The target is a DUF1565 domain-containing protein from Methyloceanibacter.

Target sequence: MTWYVDPKTGLDSNDGRTPETAFKTLSHAIGAASKGDTVLLAAGAYDQDLPRLVGAARVARVTVGVVGGH

Starting antibody Fv, with heavy (H:) and light (L:) chains each numbered sequentially and target residues left unprefixed: VH: EVQLVESGGGLVQPGGSLRLSCAASGFTIEDNFMSWVRQAPGKGLEWVSVINYDDDTYYADSVKGRFTISRHNSKNTLYLQMNSLRAEDTAVYYCARFKSNSAVWGQGTTVTVSS VL: DIVMTQSPSFLSASVGDRVTITCRASQGINSELAWYQQKPGKAPKLLIYAAVVLESGVPSRFSGSGSGTEFTLTISSLQPEDFATYYCQQLYDFTAFTFGQGTKLEIK

Co-folded model of the target and the binder:
């Protein structure tokens, strides 16, 4: 399954299913995902997610990509 | 259909052991965070344990060192091994899959620790 | 672990009343909060996730609000089937998905 995150325009109350309904935070997307899902990130800052992800012991085994390719 | 079914509850004496099972259908246990939650008679919900995608395990302080969460991936089954049982472990035990946008619960299995 | 504190612990109300239940987290949890309804002898039922999103099939009289440390579940017009115990749960800490102590909602 594919999930979308956009720190500029996203909301964690969105369904995360399309770029237009992206989640706001990577942490929320990882909490929604199963292992093997893909999380696509829009351009933006994600450093607010790092402390929570580190505190979770390990990042979930999901594929993290970048929307638009880089 | 996503479903969780617990089994293995029963009556056990203090200091005894019991293993709970939770059979999953409609999804793969190995790909998900899986939890145990308990509820003592007339009391609230208490989160007990979680196992993540990488088999890291975490426990509530009240059960740490006595309970072990595990899973058997080819059977699609979650386990809770409970050792050194005490009267205060008497509860309905639920397995659950918690996500930031969903939750799946089993129906629960009852554990009674009594002389 | 993150401690979740609900208030009130008990609430008595009449059909048609507006009911508000509050949940406070011991640290910021963003919007990573779920609300559950539980009736005797049953597993909890998810009502709201992400603090504000109504689960499919849940009546629109239920709503959630808040972020950070303060969260509220509101029932706008209480129905007979709403008499139950309500729990909040944080999902911010992936190593411990802790619950509030519960709020029992009883008929007046």
């Amino acid at each position: 399954m594919t999930w979308y995150v956009d720190p500029k325009t996203g909301l964690d109350s969105n369904d995360g299913r399309t770029p237009e309904t992206a989640f706001k935070t990577l942490s929320h997307a990882i909490g929604a995902a199963s292992k093997g899902d893909t999380v696509l990130l829009a351009a933006g800052a994600y450093d607010q997610d790092l402390p929570r992800l580190v505190g979770a012991a390990r990042v979930a085994r999901v594929t993290v990509g970048v929307v638009g390719g880089h | 259909e996503v479903q969780l079914v617990e089994s293995g509850g029963g009556l056990v004496q203090p200091g005894g052991s019991l293993r709970l099972s939770c059979a999953a259908s409609g999804f793969t246990i190995e790909d998900n965070f899986m939890s145990w939650v308990r509820q003592a008679p007339g009391k609230g919900l208490e989160w007990v344990s979680v196992i993540n995608y990488d088999d890291d395990t975490y426990y509530a302080d009240s059960v740490k060192g006595r309970f072990t969460i595990s899973r058997h991936n080819s059977k699609n089954t979650l386990y809770l091994q409970m050792n050194s049982l005490r009267a205060e472990d008497t509860a309905v035990y639920y397995c659950a899959r918690f996500k930031s946008n969903s939750a799946v619960w089993g129906q629960g299995t009852t554990v009674t620790v009594s002389s | 672990d993150i401690v979740m504190t609900q208030s009130p612990s008990f609430l008595s109300a009449s059909v048609g009343d507006r009911v508000t239940i509050t949940c406070r987290a011991s640290q910021g949890i963003n919007s990573e909060l779920a609300w559950y309804q539980q009736k005797p002898g049953k597993a909890p039922k998810l009502l709201i996730y992400a603090a504000v999103v109504l689960e499919s099939g849940v009546p629109s009289r239920f709503s959630g609000s808040g972020s950070g440390t303060e969260f509220t579940l509101t029932i706008s017009s209480l129905q007979p089937e709403d008499f139950a115990t309500y729990y909040c749960q944080q999902l911010y800490d992936f190593t411990a998905f802790t619950f509030g102590q519960g709020t029992k909602l009883e008929i007046k």

Every complex described here is a model, and every binding outcome is a prediction drawn from those models.

## Variant 1: CDR-H1, L2 and L3

The variant with H:N32D, L:A50V and L:F94E looks like a far worse predicted binder than the starting design, our first reference. Originally, H:N32 hydrogen-bonds to S34, L:A50 grazes D12 and H28, and L:F94 lies against I30, G31, R52 and A56. The variant finds no reliable placement. A carboxylate on that largely nonpolar patch could be costly, but we cannot separate the three mutations.

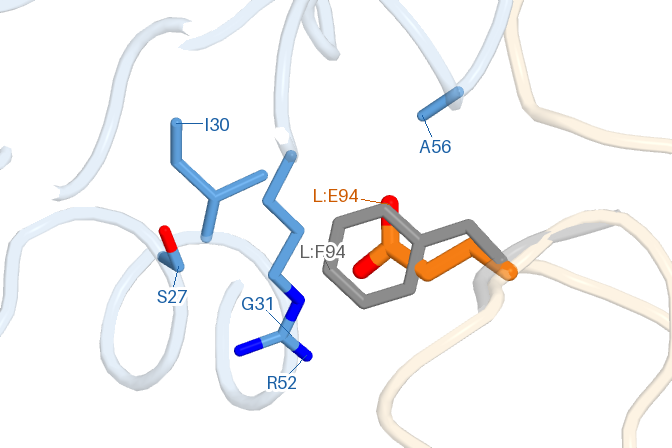
L:F94E laid onto the reference pose near I30, G31, R52 and A56, with the old side chain gray, the new one orange and target residues blue. Each close-up shows one of several predicted models, with close polar atoms joined by dashes; some don't hold up in repeat predictions, and the text doesn't count them.

## Variant 2: CDR-L1

With L:E32K, the binder is predicted to grip the target far worse. The glutamate hydrogen-bonds to H28 and pairs with R52, despite sitting near the like-charged D12. Lysine pairs with D12 and hydrogen-bonds to T25 and S27, but gives up both original bonds, and L:Y92 loses its backbone bond to R52. Those partners apparently matter more than relieving the repulsion.

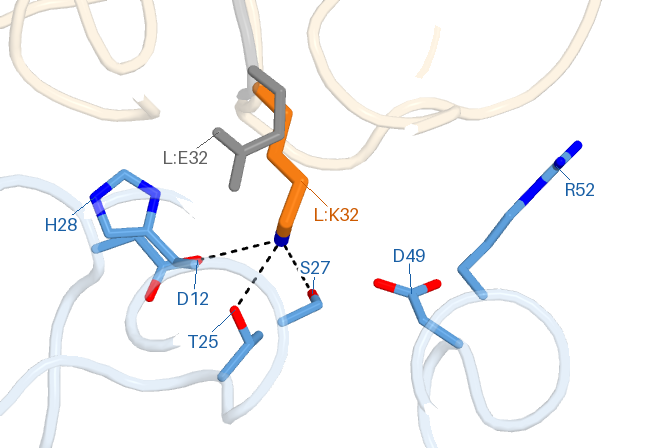
L:E32K with D12, T25, S27, H28 and R52.

## Variant 3: CDR-L3

L:Y92F appears inconsequential for predicted binding. Either ring rests against R52, and the hydrogen bond to that arginine comes from the binder's backbone, so the hydroxyl seems dispensable. We keep the starting reference.

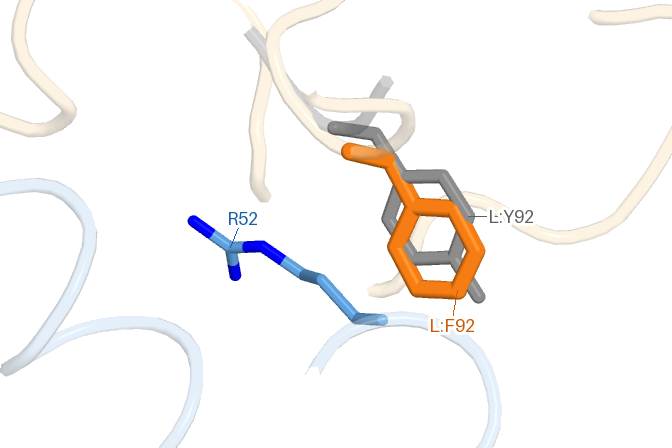
L:Y92F beside R52.

## Variant 4: CDR-H2

The H:Y53P variant is computed to bind more strongly than the reference. Tyrosine lies across K35, A60 and R61, while proline keeps only K35 and A60. Next door, H:D54 trades its packing against R61 for packing and a backbone hydrogen bond with V59, and H:E30 gains a salt bridge to K35. The small, rigid ring may let the loop settle against the helix carrying V59. This becomes the reference.

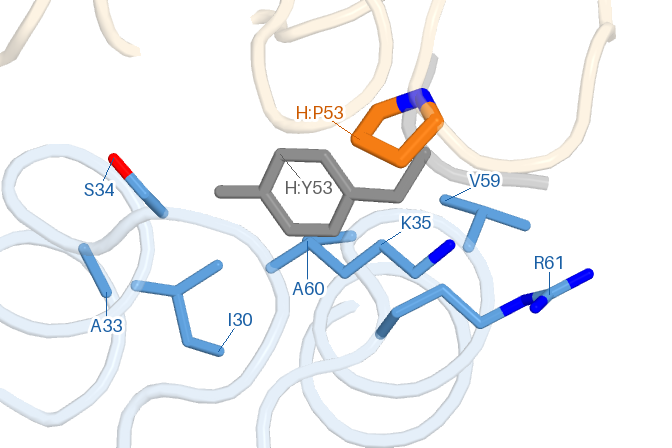
H:Y53P with K35, V59, A60 and R61.

## Variant 5: CDR-H3

The H:N101M variant looks like neither a better nor a worse binder in the model. Methionine retains the asparagine's contact with A32 and reaches F23, a reasonable partner for a greasy side chain. Meanwhile, H:D31 takes over the K35 salt bridge from H:E30, and CDR-H1 loses its hydrogen bonds to K35 and S34. The changes may cancel, and the reference stays.

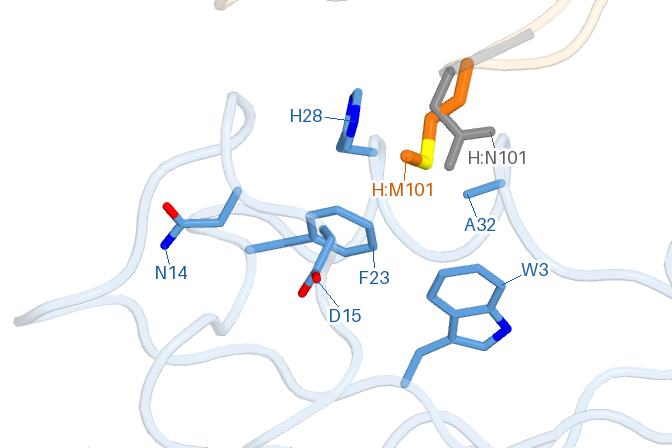
H:N101M with F23, H28 and A32.

## Variant 6: the three light-chain loops

With L:N30Y, L:V53K and L:Y92F, the binder is expected to grip the target better. L:N30 has no lasting contact, whereas tyrosine reaches T25, D47 and Q48 and hydrogen-bonds to the D47 backbone. L:K53 touches S13, as the valine does. In this reference L:Y92 bonds to D49 and R52; phenylalanine leaves both and lies against S27.

The new tyrosine surface is a tempting explanation, especially as L:Y92F alone was neutral earlier, but nothing isolates it. All three mutations enter the reference.

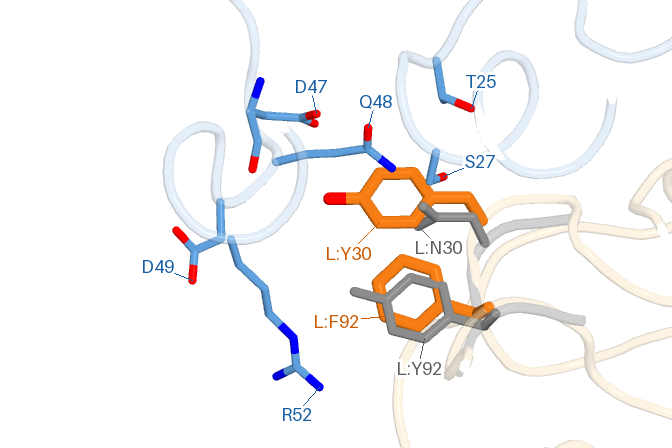
L:Y92F and L:N30Y with T25, S27, D47, Q48, D49 and R52.

## Variant 7: the three heavy-chain loops

Together, H:E30D, H:Y58F and H:N101M appear to make little difference to predicted binding. H:E30 has no persistent partner in this reference, and aspartate only brushes K35. Neither ring at H:58 engages the target steadily. Methionine exchanges the A32 contact for D15 and F23, with no evident net benefit. None is carried forward.

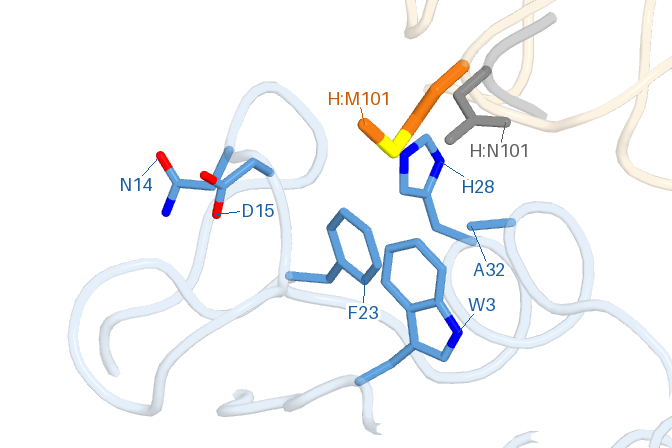
H:N101M with D15, F23 and A32.

## Variant 8: CDR-H3

Assessed alone on the current reference, H:N101M is predicted to bind about as strongly. Methionine again spans F23 and A32, and H:S100 adds packing against A32, but H:F33 lets go of A60. Reaching F23 seems to buy little, so asparagine stays.

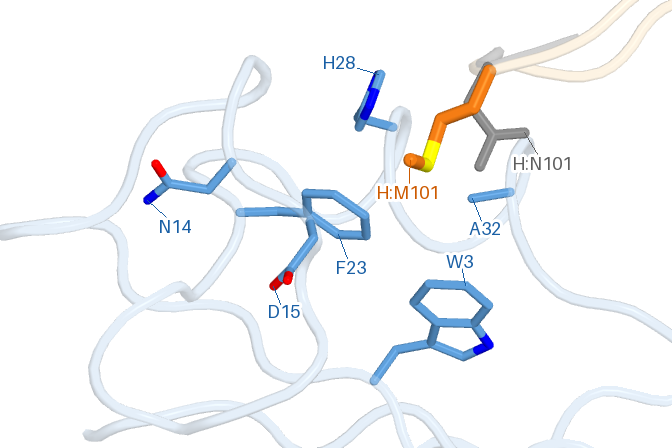
H:N101M alongside F23 and A32.

## Variant 9: CDR-H3 and L1

The variant with H:N101T, L:Y30L and L:E32L looks like a worse predicted binder than the reference. Threonine only skims A32 and its neighbors. Leucine at L:30 keeps T25 but loses D47 and Q48. Leucine at L:32 lies against S27 and H28, yet cannot reproduce the glutamate's hydrogen bonds to the H28 side chain and backbone. Any of these losses could contribute.

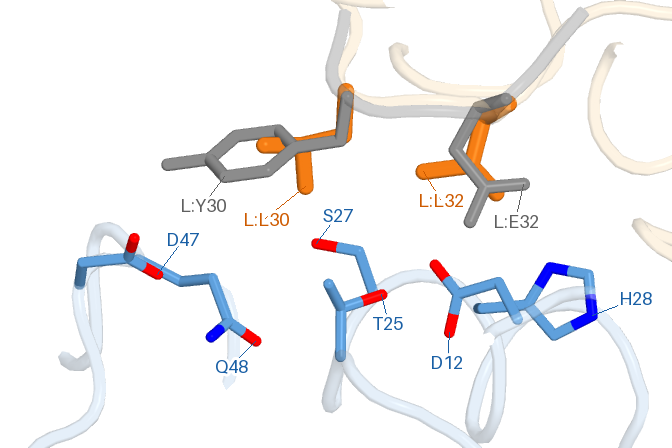
L:E32L and L:Y30L with T25, S27, H28, D47 and Q48.

## Variant 10: CDR-H3 and L1

With H:N101H, L:Y30F and L:E32R, the modeled binder grips the target far worse. Histidine preserves the A32 contact. Phenylalanine preserves the tyrosine's packing but lacks the hydroxyl, and the D47 bond disappears. Arginine hydrogen-bonds to S27 instead of H28. Blame cannot be apportioned, though lysine, leucine and arginine at L:32 all forfeit hydrogen bonding to H28, which suggests that it matters.

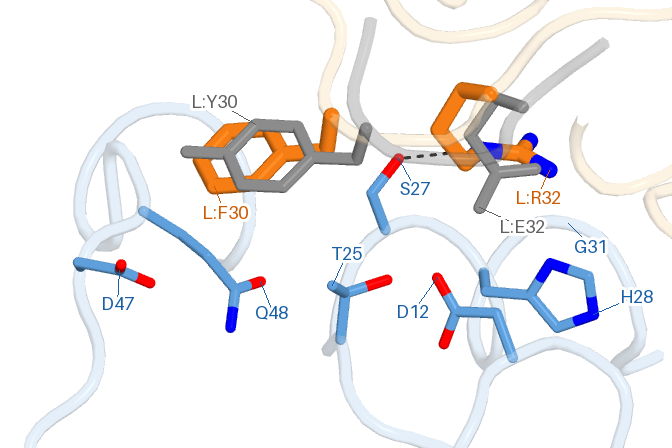
L:E32R and L:Y30F with T25, S27, H28, D47 and Q48.

## Variant 11: CDR-H3

H:K99Q appears detrimental to predicted binding. Lysine hydrogen-bonds to the A33 backbone and to S34, just past the end of a helix, where exposed carbonyls typically welcome a positive charge. The shorter, neutral glutamine makes only glancing contact, and H:S100 loses its bond to the A32 backbone. Both reach and charge probably count here.

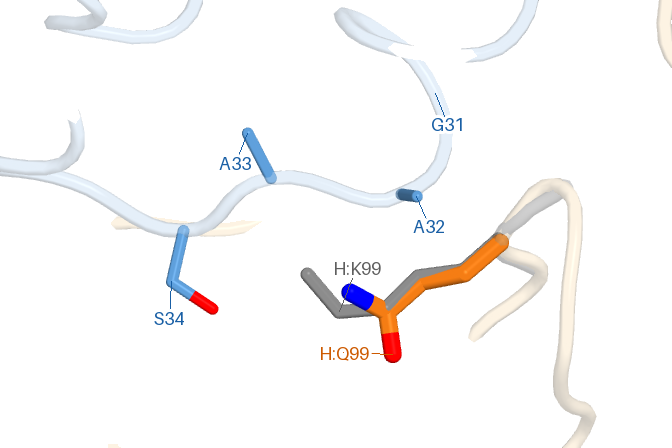
H:K99Q with G31, A32, A33 and S34.

## Variant 12: CDR-H3, L1 and L2

The combination of H:K99I, L:Y30K and L:A50N is computed to bind far less strongly than the reference. The model cannot place it convincingly, so we can reason only from the old contacts. Isoleucine cannot donate the lysine's bonds to A33 and S34, L:30 loses the ring covering T25, D47 and Q48, and asparagine adds bulk where L:A50 meets D12.

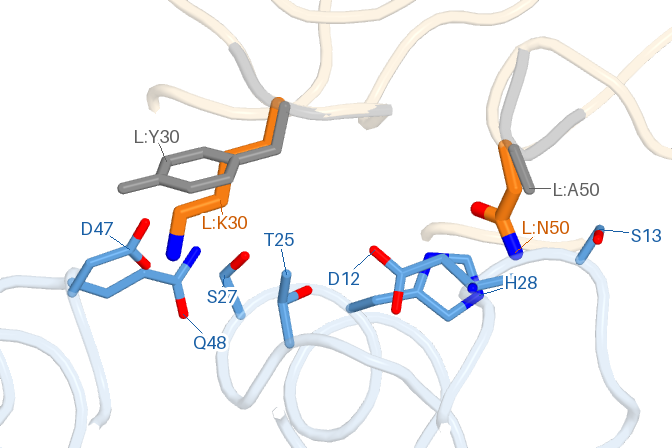
L:Y30K and L:A50N laid onto the reference pose near D12, T25, D47 and Q48.

## Variant 13: CDR-H2

The H:Y58F variant looks like a better predicted binder than the reference. Neither ring has a steady target contact, so any effect is presumably indirect. In CDR-H1, H:E30 takes back the K35 salt bridge, and H:D31 and H:N32 recover their hydrogen bonds to K35 and S34. However, the same shift occurs in the weaker variant 9, and H:Y58F brought no gain as part of variant 7. The contacts leave the improvement unexplained, but this becomes the reference.

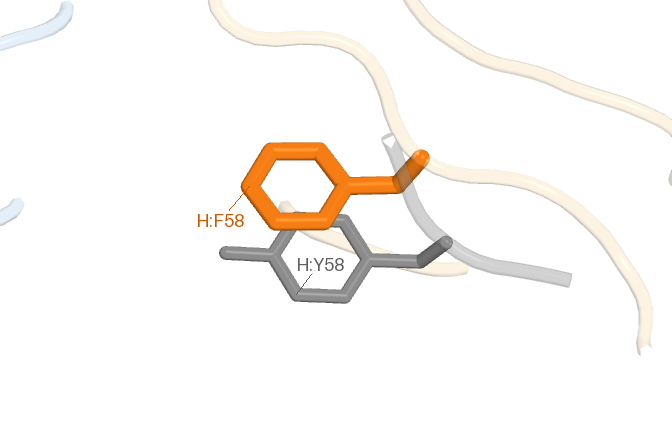
H:Y58F, with no target residue near enough to draw.

## Variant 14: CDR-H1 and L3

With H:F33M, L:F92N and L:F94K, the binder is predicted to grip the target far worse. Methionine scarcely reaches A60, where H:F33 packs. Both new light-chain residues hydrogen-bond to S27, but lysine retains only I30 of the I30, G31 and A56 patch under L:F94. CDR-H3 also loosens from A32. Polar bonds seem a poor exchange for aromatic packing, although three rings are lost at once.

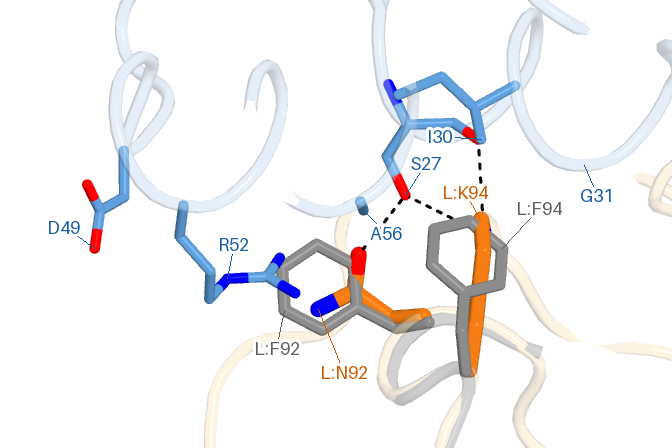
L:F94K and L:F92N with S27, I30, G31 and A56.

## Variant 15: CDR-H1, H2 and L3

H:F33N, H:N52K and L:F92M together appear highly detrimental to predicted binding. Lysine still touches V59 and methionine still touches S27, but asparagine at H:33 abandons A60. H:D54 also loses its salt bridge to R61, perhaps because of the new positive charge nearby. As in variant 14, a weakened A60 contact accompanies the drop without being a proven cause.

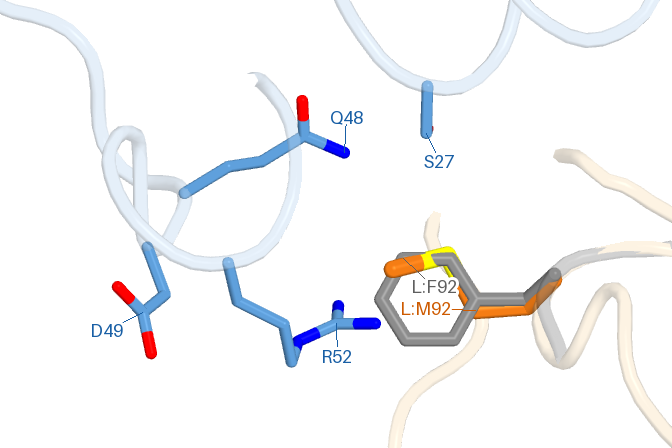
L:F92M with S27, Q48, D49 and R52.

## Variant 16: CDR-H2 and H3

The variant with H:N52D, H:D56G and H:K99S is expected to bind far less strongly than the reference, and no dependable complex emerges. In the reference, H:N52 rests against V59 and H:D56 just brushes it. Serine is probably too short to replace the H:K99 bonds to A33 and S34, consistent with the glutamine result, though the other mutations may contribute.

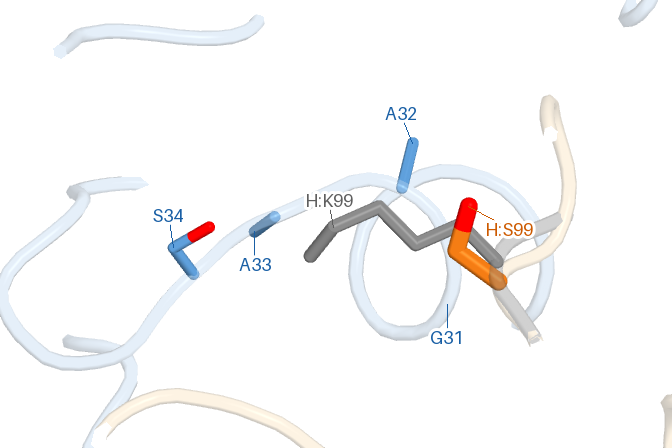
H:K99S with G31, A32, A33 and S34.

## The resulting design

The best design overall is variant 13, carrying H:Y53P, H:Y58F, L:N30Y, L:V53K and L:Y92F. It is predicted to bind far better than the start, with a confidently modeled interface.

Final sequence: VH: EVQLVESGGGLVQPGGSLRLSCAASGFTIEDNFMSWVRQAPGKGLEWVSVINPDDDTFYADSVKGRFTISRHNSKNTLYLQMNSLRAEDTAVYYCARFKSNSAVWGQGTTVTVSS VL: DIVMTQSPSFLSASVGDRVTITCRASQGIYSELAWYQQKPGKAPKLLIYAAVKLESGVPSRFSGSGSGTEFTLTISSLQPEDFATYYCQQLFDFTAFTFGQGTKLEIK

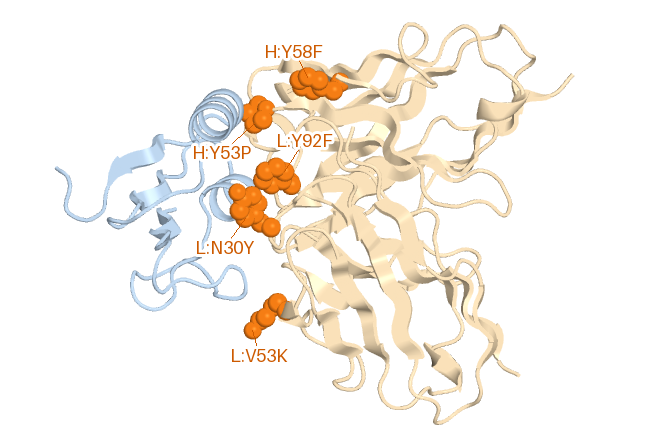
The final complex, with the target pale blue, the binder pale orange and side chains that differ from the start as orange spheres.

## What this target wants

The predictions favor precise hydrogen bonding along the helix around H28 and the loop after it. That means glutamate at L:32 for H28, serine at H:100 against the helix backbone, and a long, positive donor at H:99 for A33 and S34. CDR-H1 supports these, with H:N32 on S34 and the acidic H:E30 and H:D31 at K35.

Around V59, A60 and R61, the models favor compact proline at H:53 and retain aspartate at H:54. Aromatic rings seem best at L:94 over I30, G31 and A56, at H:33 against A60, and at L:92, though that evidence comes largely from combined mutations. The same caution applies to tyrosine at L:30, whose contacts with T25, D47 and Q48 are not firmly present in the final model, and to lysine at L:53. Phenylalanine at H:58 is favored for unclear reasons, while methionine at H:101 adds nothing.

Above all, the predictions argue against a positive charge at L:32, a shorter, neutral residue at H:99, and combinations that put a charge in place of the L:F94 ring.